# Reading the interface of a minibinder against a DUF4186 family protein

The target is a DUF4186 family protein from the Terrabacteria group, possibly a single domain of it: MERIRQHAEDFISKREAPAYIANDGKQTPMRGHPVFIAQHATATCCRECIRKWHKMQPGKELSQVQQEYLVDVIMTWIQKEMERH

The starting design is a minibinder of 93 residues: MENVDYKNLTKEQAVDLLSVLISEAARAGESAGDRLPLIEVLIEVQAKNAGVSVSELAKDVVERMNEKISEEPYSEEQLRVLNEYLDVVRALM

Structure prediction before any mutation:
Amino acid sequence: MERIRQHAEDFISKREAPAYIANDGKQTPMRGHPVFIAQHATATCCRECIRKWHKMQPGKELSQVQQEYLVDVIMTWIQKEMERH
Amino acid sequence: MENVDYKNLTKEQAVDLLSVLISEAARAGESAGDRLPLIEVLIEVQAKNAGVSVSELAKDVVERMNEKISEEPYSEEQLRVLNEYLDVVRALM
Repeated sequence: MERIRQHAEDFISKREAPAYIANDGKQTPMRGHPVFIAQHATATCCRECIRKWHKMQPGKELSQVQQEYLVDVIMTWIQKEMERH
Repeated sequence: MENVDYKNLTKEQAVDLLSVLISEAARAGESAGDRLPLIEVLIEVQAKNAGVSVSELAKDVVERMNEKISEEPYSEEQLRVLNEYLDVVRALM
């Protein structure tokens, strides 16, 4: 779980947080890593989804607080998915 | 919505965020579908950040949404979608 959280933090900070993302909607693969799957399930996979479902403005870099919240959402979904095993 | 401190939510802020999200999703006319599990996750995260139980937050969200339904116009289809989300929230009460 701690290593998965570090990956989620990296993916959010590097692939979602920047104020501008070329080809928004294509930065998160559909499979491969558990975090990618979680990002699609939690609408944290692109800035348009983040705007729509988490009400965070596009066109601005995500703040550290916003990034931590999105990571918390991702990790909560993963934890619940593991419990449904 | 701007400058919300997601790490230090009040219960009222969490209710506002969730009620706006559910209302806007219902008004967009999109099937709740794959997003129903997300509502449960959001309630859990926001209740934790607000320092209240999941049950307490869920009860307040249902109450707020019942008020919105009584005060604002919703089409039959919008109400159907809205109630799909509320069924998830009611299960958490």

The site on the target is mostly helical. One part runs from His40 to His54 and includes Thr42, Lys52 and Trp53. A loop carrying Lys55 and Met56 follows, and then a helix presents Val65, Glu68, Tyr69, Val73, Thr76, Trp77 and Lys80. The binder lays its second helix across this surface, with further contacts from its first and fourth helices and its loops.

All the structures and binding effects described here are predicted by computation, and none has been measured. Each step makes one mutation in the binder and compares it with the baseline, the best design up to that point.

## Step 1: L38Y

Leu38, in the binder's second helix, packs against target Thr42 and Trp53. The predicted effect of replacing it with tyrosine is strongly negative.

Tyr38 keeps those partners, reaches target His54 and hydrogen-bonds to the Trp53 backbone. However, binder Arg35 loses its hold on target His40, Ala41 and Ala43. The ring probably needs more room than the site offers and disturbs the neighboring fit.

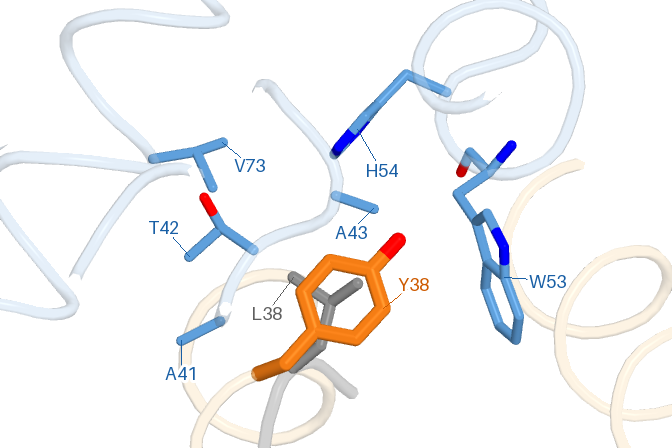
L38Y beside target Thr42, Trp53 and His54, with the old side chain in gray, the new one in orange and target residues in blue. Dashes in these pictures mark polar contacts in a single prediction; the text counts only contacts that most of the models share.

## Step 2: L38F

Phenylalanine now takes the place of the same leucine, against target Thr42 and Trp53. This mutation has a negative predicted effect.

Phe38 also extends to target His54, while binder Arg35 leaves target Ala43 and binder Tyr85 leaves Trp53. The penalty is smaller than with tyrosine, which suggests that the ring is awkward and a hydroxyl aggravates the problem.

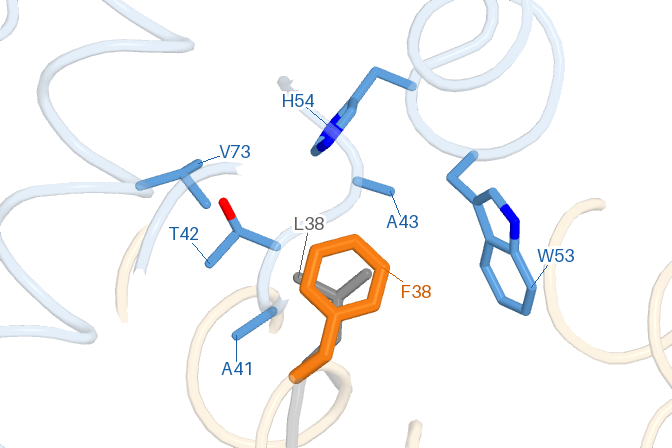
L38F with target Thr42, Trp53 and His54.

## Step 3: E24L

Glu24, in the binder's first helix, forms a salt bridge with target Lys55. With leucine here, the predicted effect is negative.

Leu24 packs on target Lys52 and Trp53 but cannot pair with a charge. The salt bridge from binder Glu30 to Lys52 disappears too, although binder Glu40 gains one with target Arg84. This lysine-rich edge of the site seems better served by an acid.

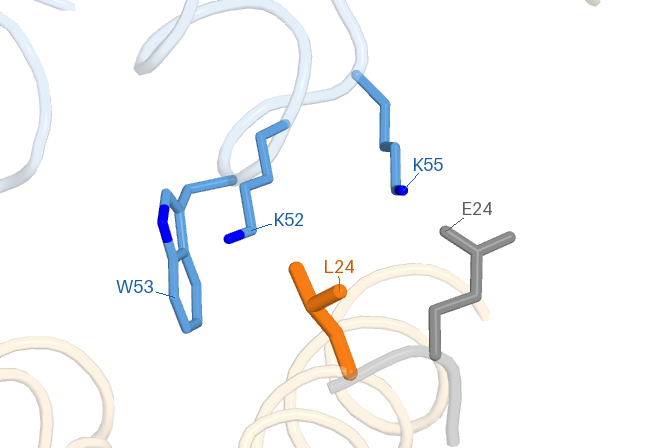
E24L with target Lys52, Trp53 and Lys55.

## Step 4: K7R

Lys7 sits in the binder's opening loop and makes a salt bridge with target Glu68. Changing it to arginine is predicted to be neutral, so the baseline stays.

Arg7 retains the bridge and adds packing on target Glu68 and Tyr69, while binder Tyr85 loses Trp53. The two basic side chains appear roughly interchangeable here.

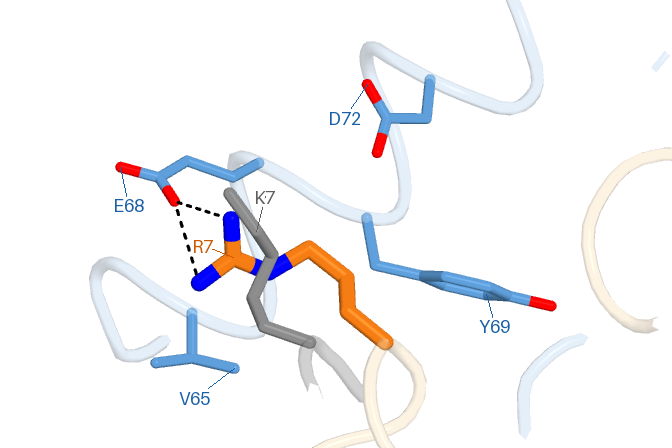
K7R with target Val65, Glu68, Tyr69 and Asp72.

## Step 5: L21Y

Leu21, in the binder's first helix, rests on target Trp53 and Lys55. Tyrosine gives a neutral predicted effect and is not kept.

Tyr21 packs only on Trp53, and binder Val20 picks up Lys55. Binder Leu38 and Tyr85 lose Trp53, and the Glu30 salt bridge goes. The ring seems to rearrange the packing without improving it.

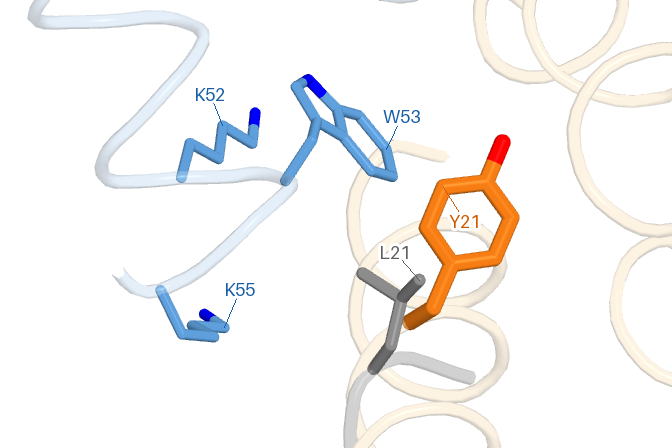
L21Y with target Lys52, Trp53 and Lys55.

## Step 6: R35G

Arg35, in the binder's second helix, hydrogen-bonds to the backbone of target His40 and Ala41 and packs on Ala43 and Trp53. Glycine removes the whole side chain, and the predicted effect is neutral. The baseline retains arginine.

Gly35 has no stable contact with the target. Binder Glu30 gains packing on Trp53, and binder Lys7 on Glu68 and Tyr69, which may compensate. A residue can look well connected and still be dispensable.

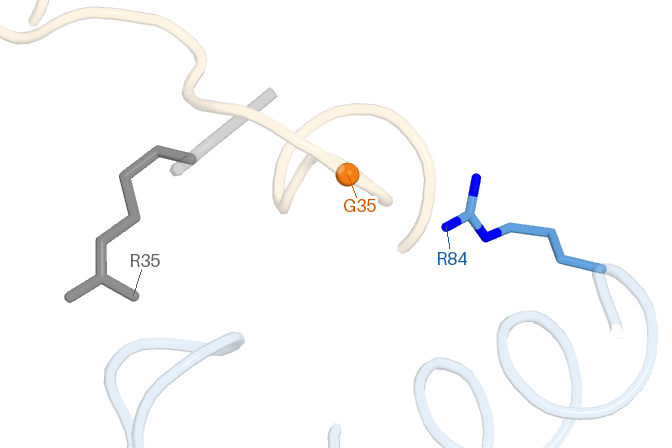
R35G with target Arg84, the old binder overlaid on the new pose.

## Step 7: R35N

The same arginine, which reaches the backbone of target His40 and Ala41, becomes asparagine. Here the predicted effect is negative.

Asn35 touches only target Trp53, and binder Ala25 loses that residue. The missing hydrogen bonds cannot be the whole reason, since glycine lacks them too. A short amide may sit poorly beside Trp53, but the contacts do not settle the question.

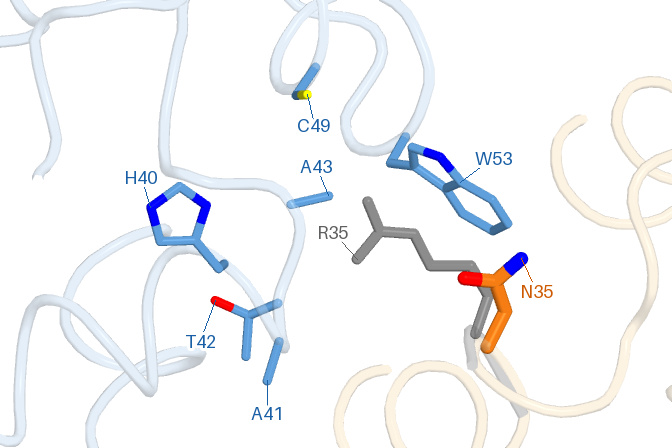
R35N with target His40, Ala41, Ala43 and Trp53.

## Step 8: L42R

Leu42, in the binder's second helix, packs on target Val73. Arginine in its place has a strongly negative predicted effect.

Arg42 hydrogen-bonds to target His54, Tyr69 and the Trp53 backbone, but gives up Val73. Binder Arg35, Val41 and Tyr85 also lose some packing. The hydrogen bonds probably cannot repay the cost of fitting a long, charged group into a largely nonpolar spot.

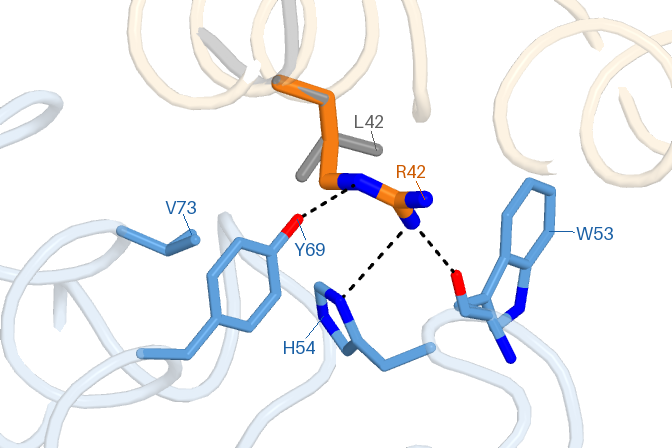
L42R with target Trp53, His54, Tyr69 and Val73.

## Step 9: K7Q

Binder Lys7, the partner of target Glu68, is exchanged for uncharged glutamine. The predicted effect is neutral, and the baseline is unchanged.

Gln7 only grazes target Val65, Glu68, Tyr69 and Asp72. The salt bridge evidently contributes little, perhaps because water competes well for charges on an exposed loop.

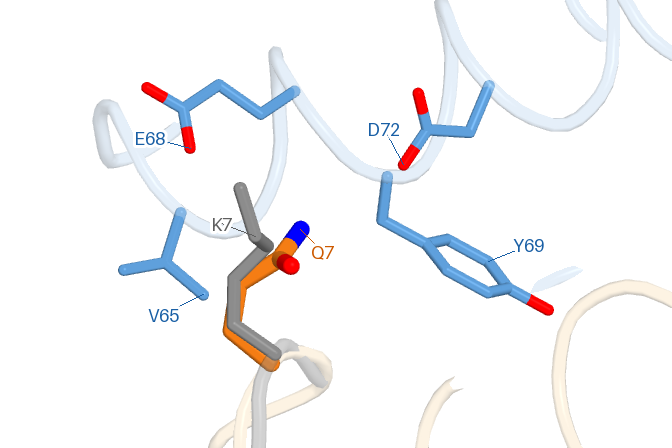
K7Q with target Val65, Glu68, Tyr69 and Asp72.

## Step 10: L21W

Tryptophan replaces binder Leu21 against target Trp53 and Lys55. The predicted effect comes out negative.

Trp21 keeps Trp53 but not Lys55, and binder Leu38 and Tyr85 lose Trp53. Tyrosine causes these same losses without a penalty, so they do not explain the difference. The larger ring may simply exceed the available space.

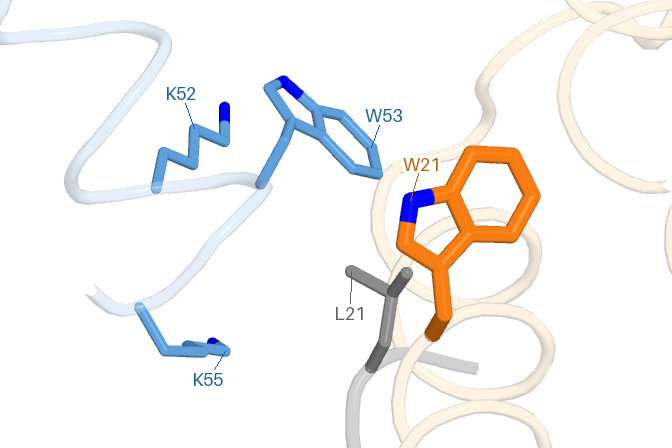
L21W with target Lys52, Trp53 and Lys55.

## Step 11: L42W

Binder Leu42, which lies against target Val73, is changed to tryptophan. The predicted effect on binding is strongly negative.

Trp42 packs on target Trp53 and His54 instead, with the rest of the contacts intact. Like arginine, it abandons Val73. Hydrophobic character alone therefore seems insufficient, and the side chain probably has to be compact as well.

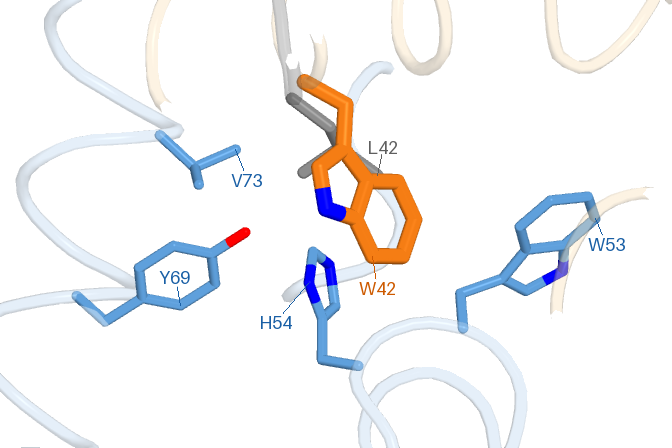
L42W with target Trp53, His54, Tyr69 and Val73.

## Step 12: K7L

Leucine is substituted for binder Lys7, the loop residue paired with target Glu68. The predicted effect is positive, and K7L enters the baseline.

Leu7 packs on target Val65, Glu68 and Tyr69, although binder Ala25 loses Trp53. Valine, the tyrosine ring and the carbon stem of glutamate together offer a nonpolar patch. Leucine likely covers it better than the polar ends of lysine, arginine or glutamine can.

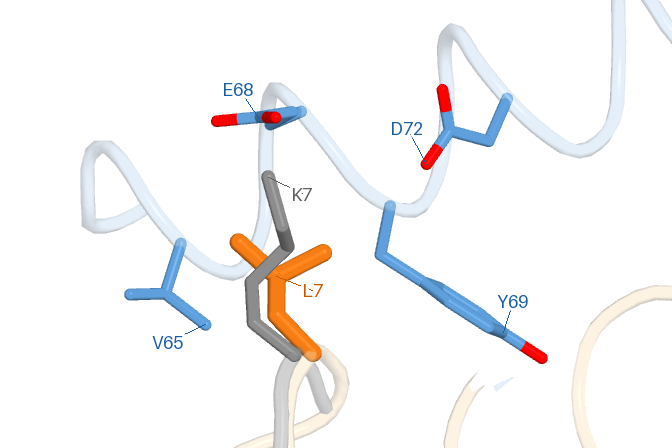
K7L with target Val65, Glu68, Tyr69 and Asp72.

## Step 13: L21T

In the baseline carrying K7L, binder Leu21, which packs on target Trp53 and Lys55, becomes threonine. This change has a positive predicted effect and is carried forward with K7L.

Thr21 touches only Trp53, but its neighbors gain. Binder Leu17 packs on target Lys55, Tyr6 hydrogen-bonds to the Lys55 backbone, and Ala25 returns to Trp53. A smaller side chain plausibly lets the surfaces settle together, which fits the lack of benefit from either aromatic ring.

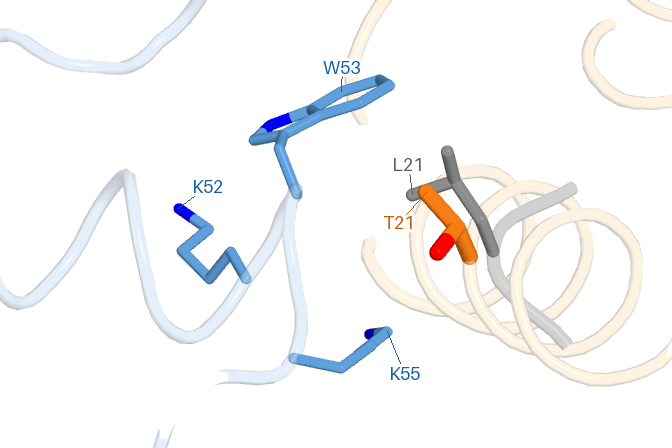
L21T with target Lys52, Trp53 and Lys55.

## Step 14: E40I

Glu40, in the binder's second helix, packs on target Lys80 and forms a salt bridge with it. For isoleucine the predicted effect is neutral, so glutamate remains.

Ile40 makes only glancing contact with Lys80, and binder Val41 loses that lysine as well. Binder Glu44 still pairs with it, which may explain the tolerance.

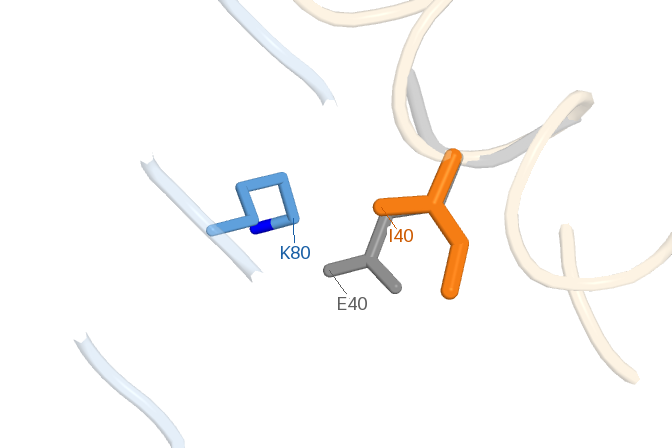
E40I with target Lys80.

## Step 15: L38A

Binder Leu38, seated on target Thr42 and Trp53, is shortened to alanine. A strongly negative effect is predicted.

Ala38 scarcely reaches target Ala41, Thr42 or Trp53. Binder Ile39 and Thr21 make new contacts with Trp53, while Ala25, Arg35 and Val41 lose some of theirs with the target. Alanine probably leaves a hollow where the aromatic rings cause crowding, so the position appears to need leucine's size.

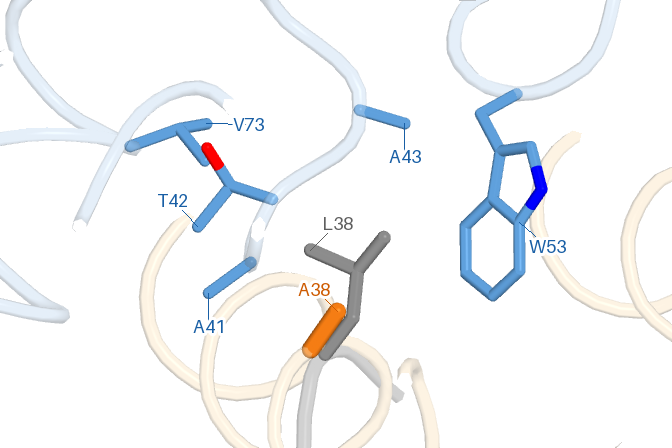
L38A with target Ala41, Thr42 and Trp53.

## Step 16: E44I

Glu44, one helical turn from binder Glu40, also packs on target Lys80 and pairs with its charge. Isoleucine proves neutral in predicted effect and is not adopted.

Ile44 packs on target Thr76 and Lys80, while binder Val41 loses Lys80. The added packing may offset the lost salt bridge, and Glu40 is still there to balance the lysine.

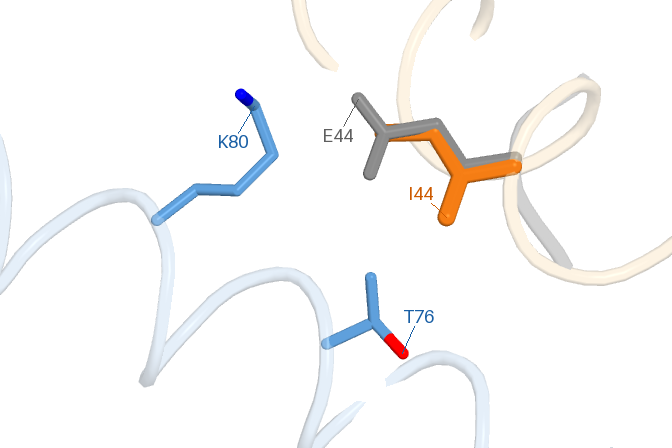
E44I with target Thr76 and Lys80.

## Step 17: L7H

Binder Leu7, which covers target Val65, Glu68 and Tyr69, is replaced by histidine. Relative to the baseline, the predicted effect is negative.

His7 packs on Val65 and Glu68 and hydrogen-bonds to the glutamate, but it loses Tyr69. Binder Tyr6 also loses its bond to the target Lys55 backbone. Again, a polar interaction with Glu68 seems worth less than nonpolar coverage of the patch.

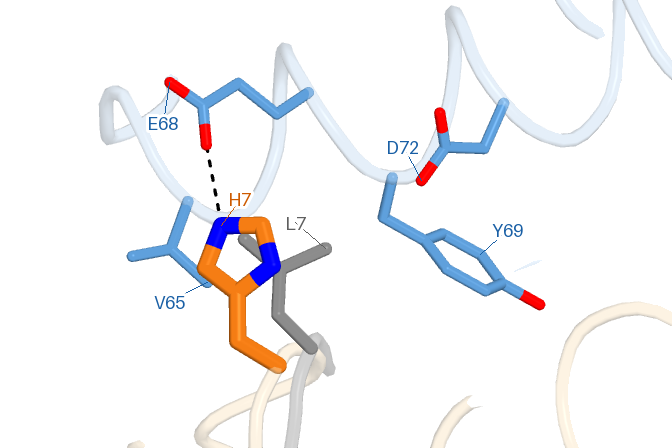
L7H with target Val65, Glu68 and Tyr69.

## The resulting design

The best design is K7L+L21T. Its predicted gain over the start is large, and its interface is modelled with confidence.

Its sequence is: MENVDYLNLTKEQAVDLLSVTISEAARAGESAGDRLPLIEVLIEVQAKNAGVSVSELAKDVVERMNEKISEEPYSEEQLRVLNEYLDVVRALM

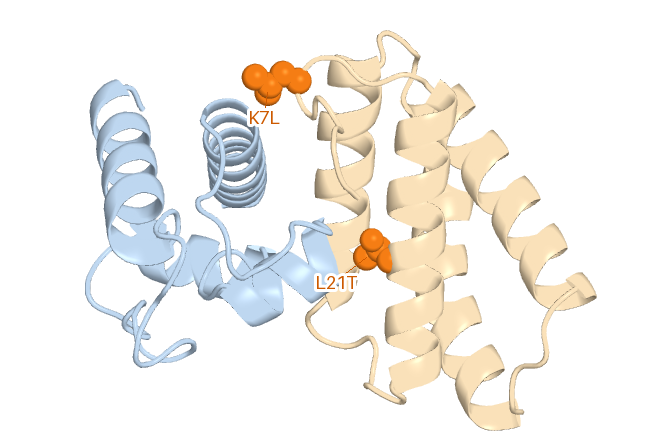
The whole final complex, with the target in pale blue, the binder in pale orange and the side chains changed by K7L+L21T as orange spheres.

## What this target wants from a binder

The predictions favor a closely fitted, nonpolar center. Binder positions 38 and 42 are the most sensitive of those tested, with leucine preferred against target Thr42 and Trp53 at the first and Val73 at the second. Aromatic rings are disfavored at both, as are alanine at 38 and arginine at 42. Binder Val41 and Val45 extend this surface along the target helix, and Tyr6 bonds to the backbone of target His54 and Lys55, but these positions are untested.

Around the center, the predictions favor leucine at binder position 7, over target Val65 and Tyr69, and a small residue such as threonine at 21, beside target Trp53. Histidine at 7, tryptophan at 21 and asparagine at 35 are best avoided.

Charges matter unevenly. Binder Glu24 is worth keeping opposite target Lys55, whereas either Glu40 or Glu44 can be replaced singly by isoleucine with little predicted change. Across the site, the predictions reward side chains that match the available space more than those that simply add hydrogen bonds or bulk.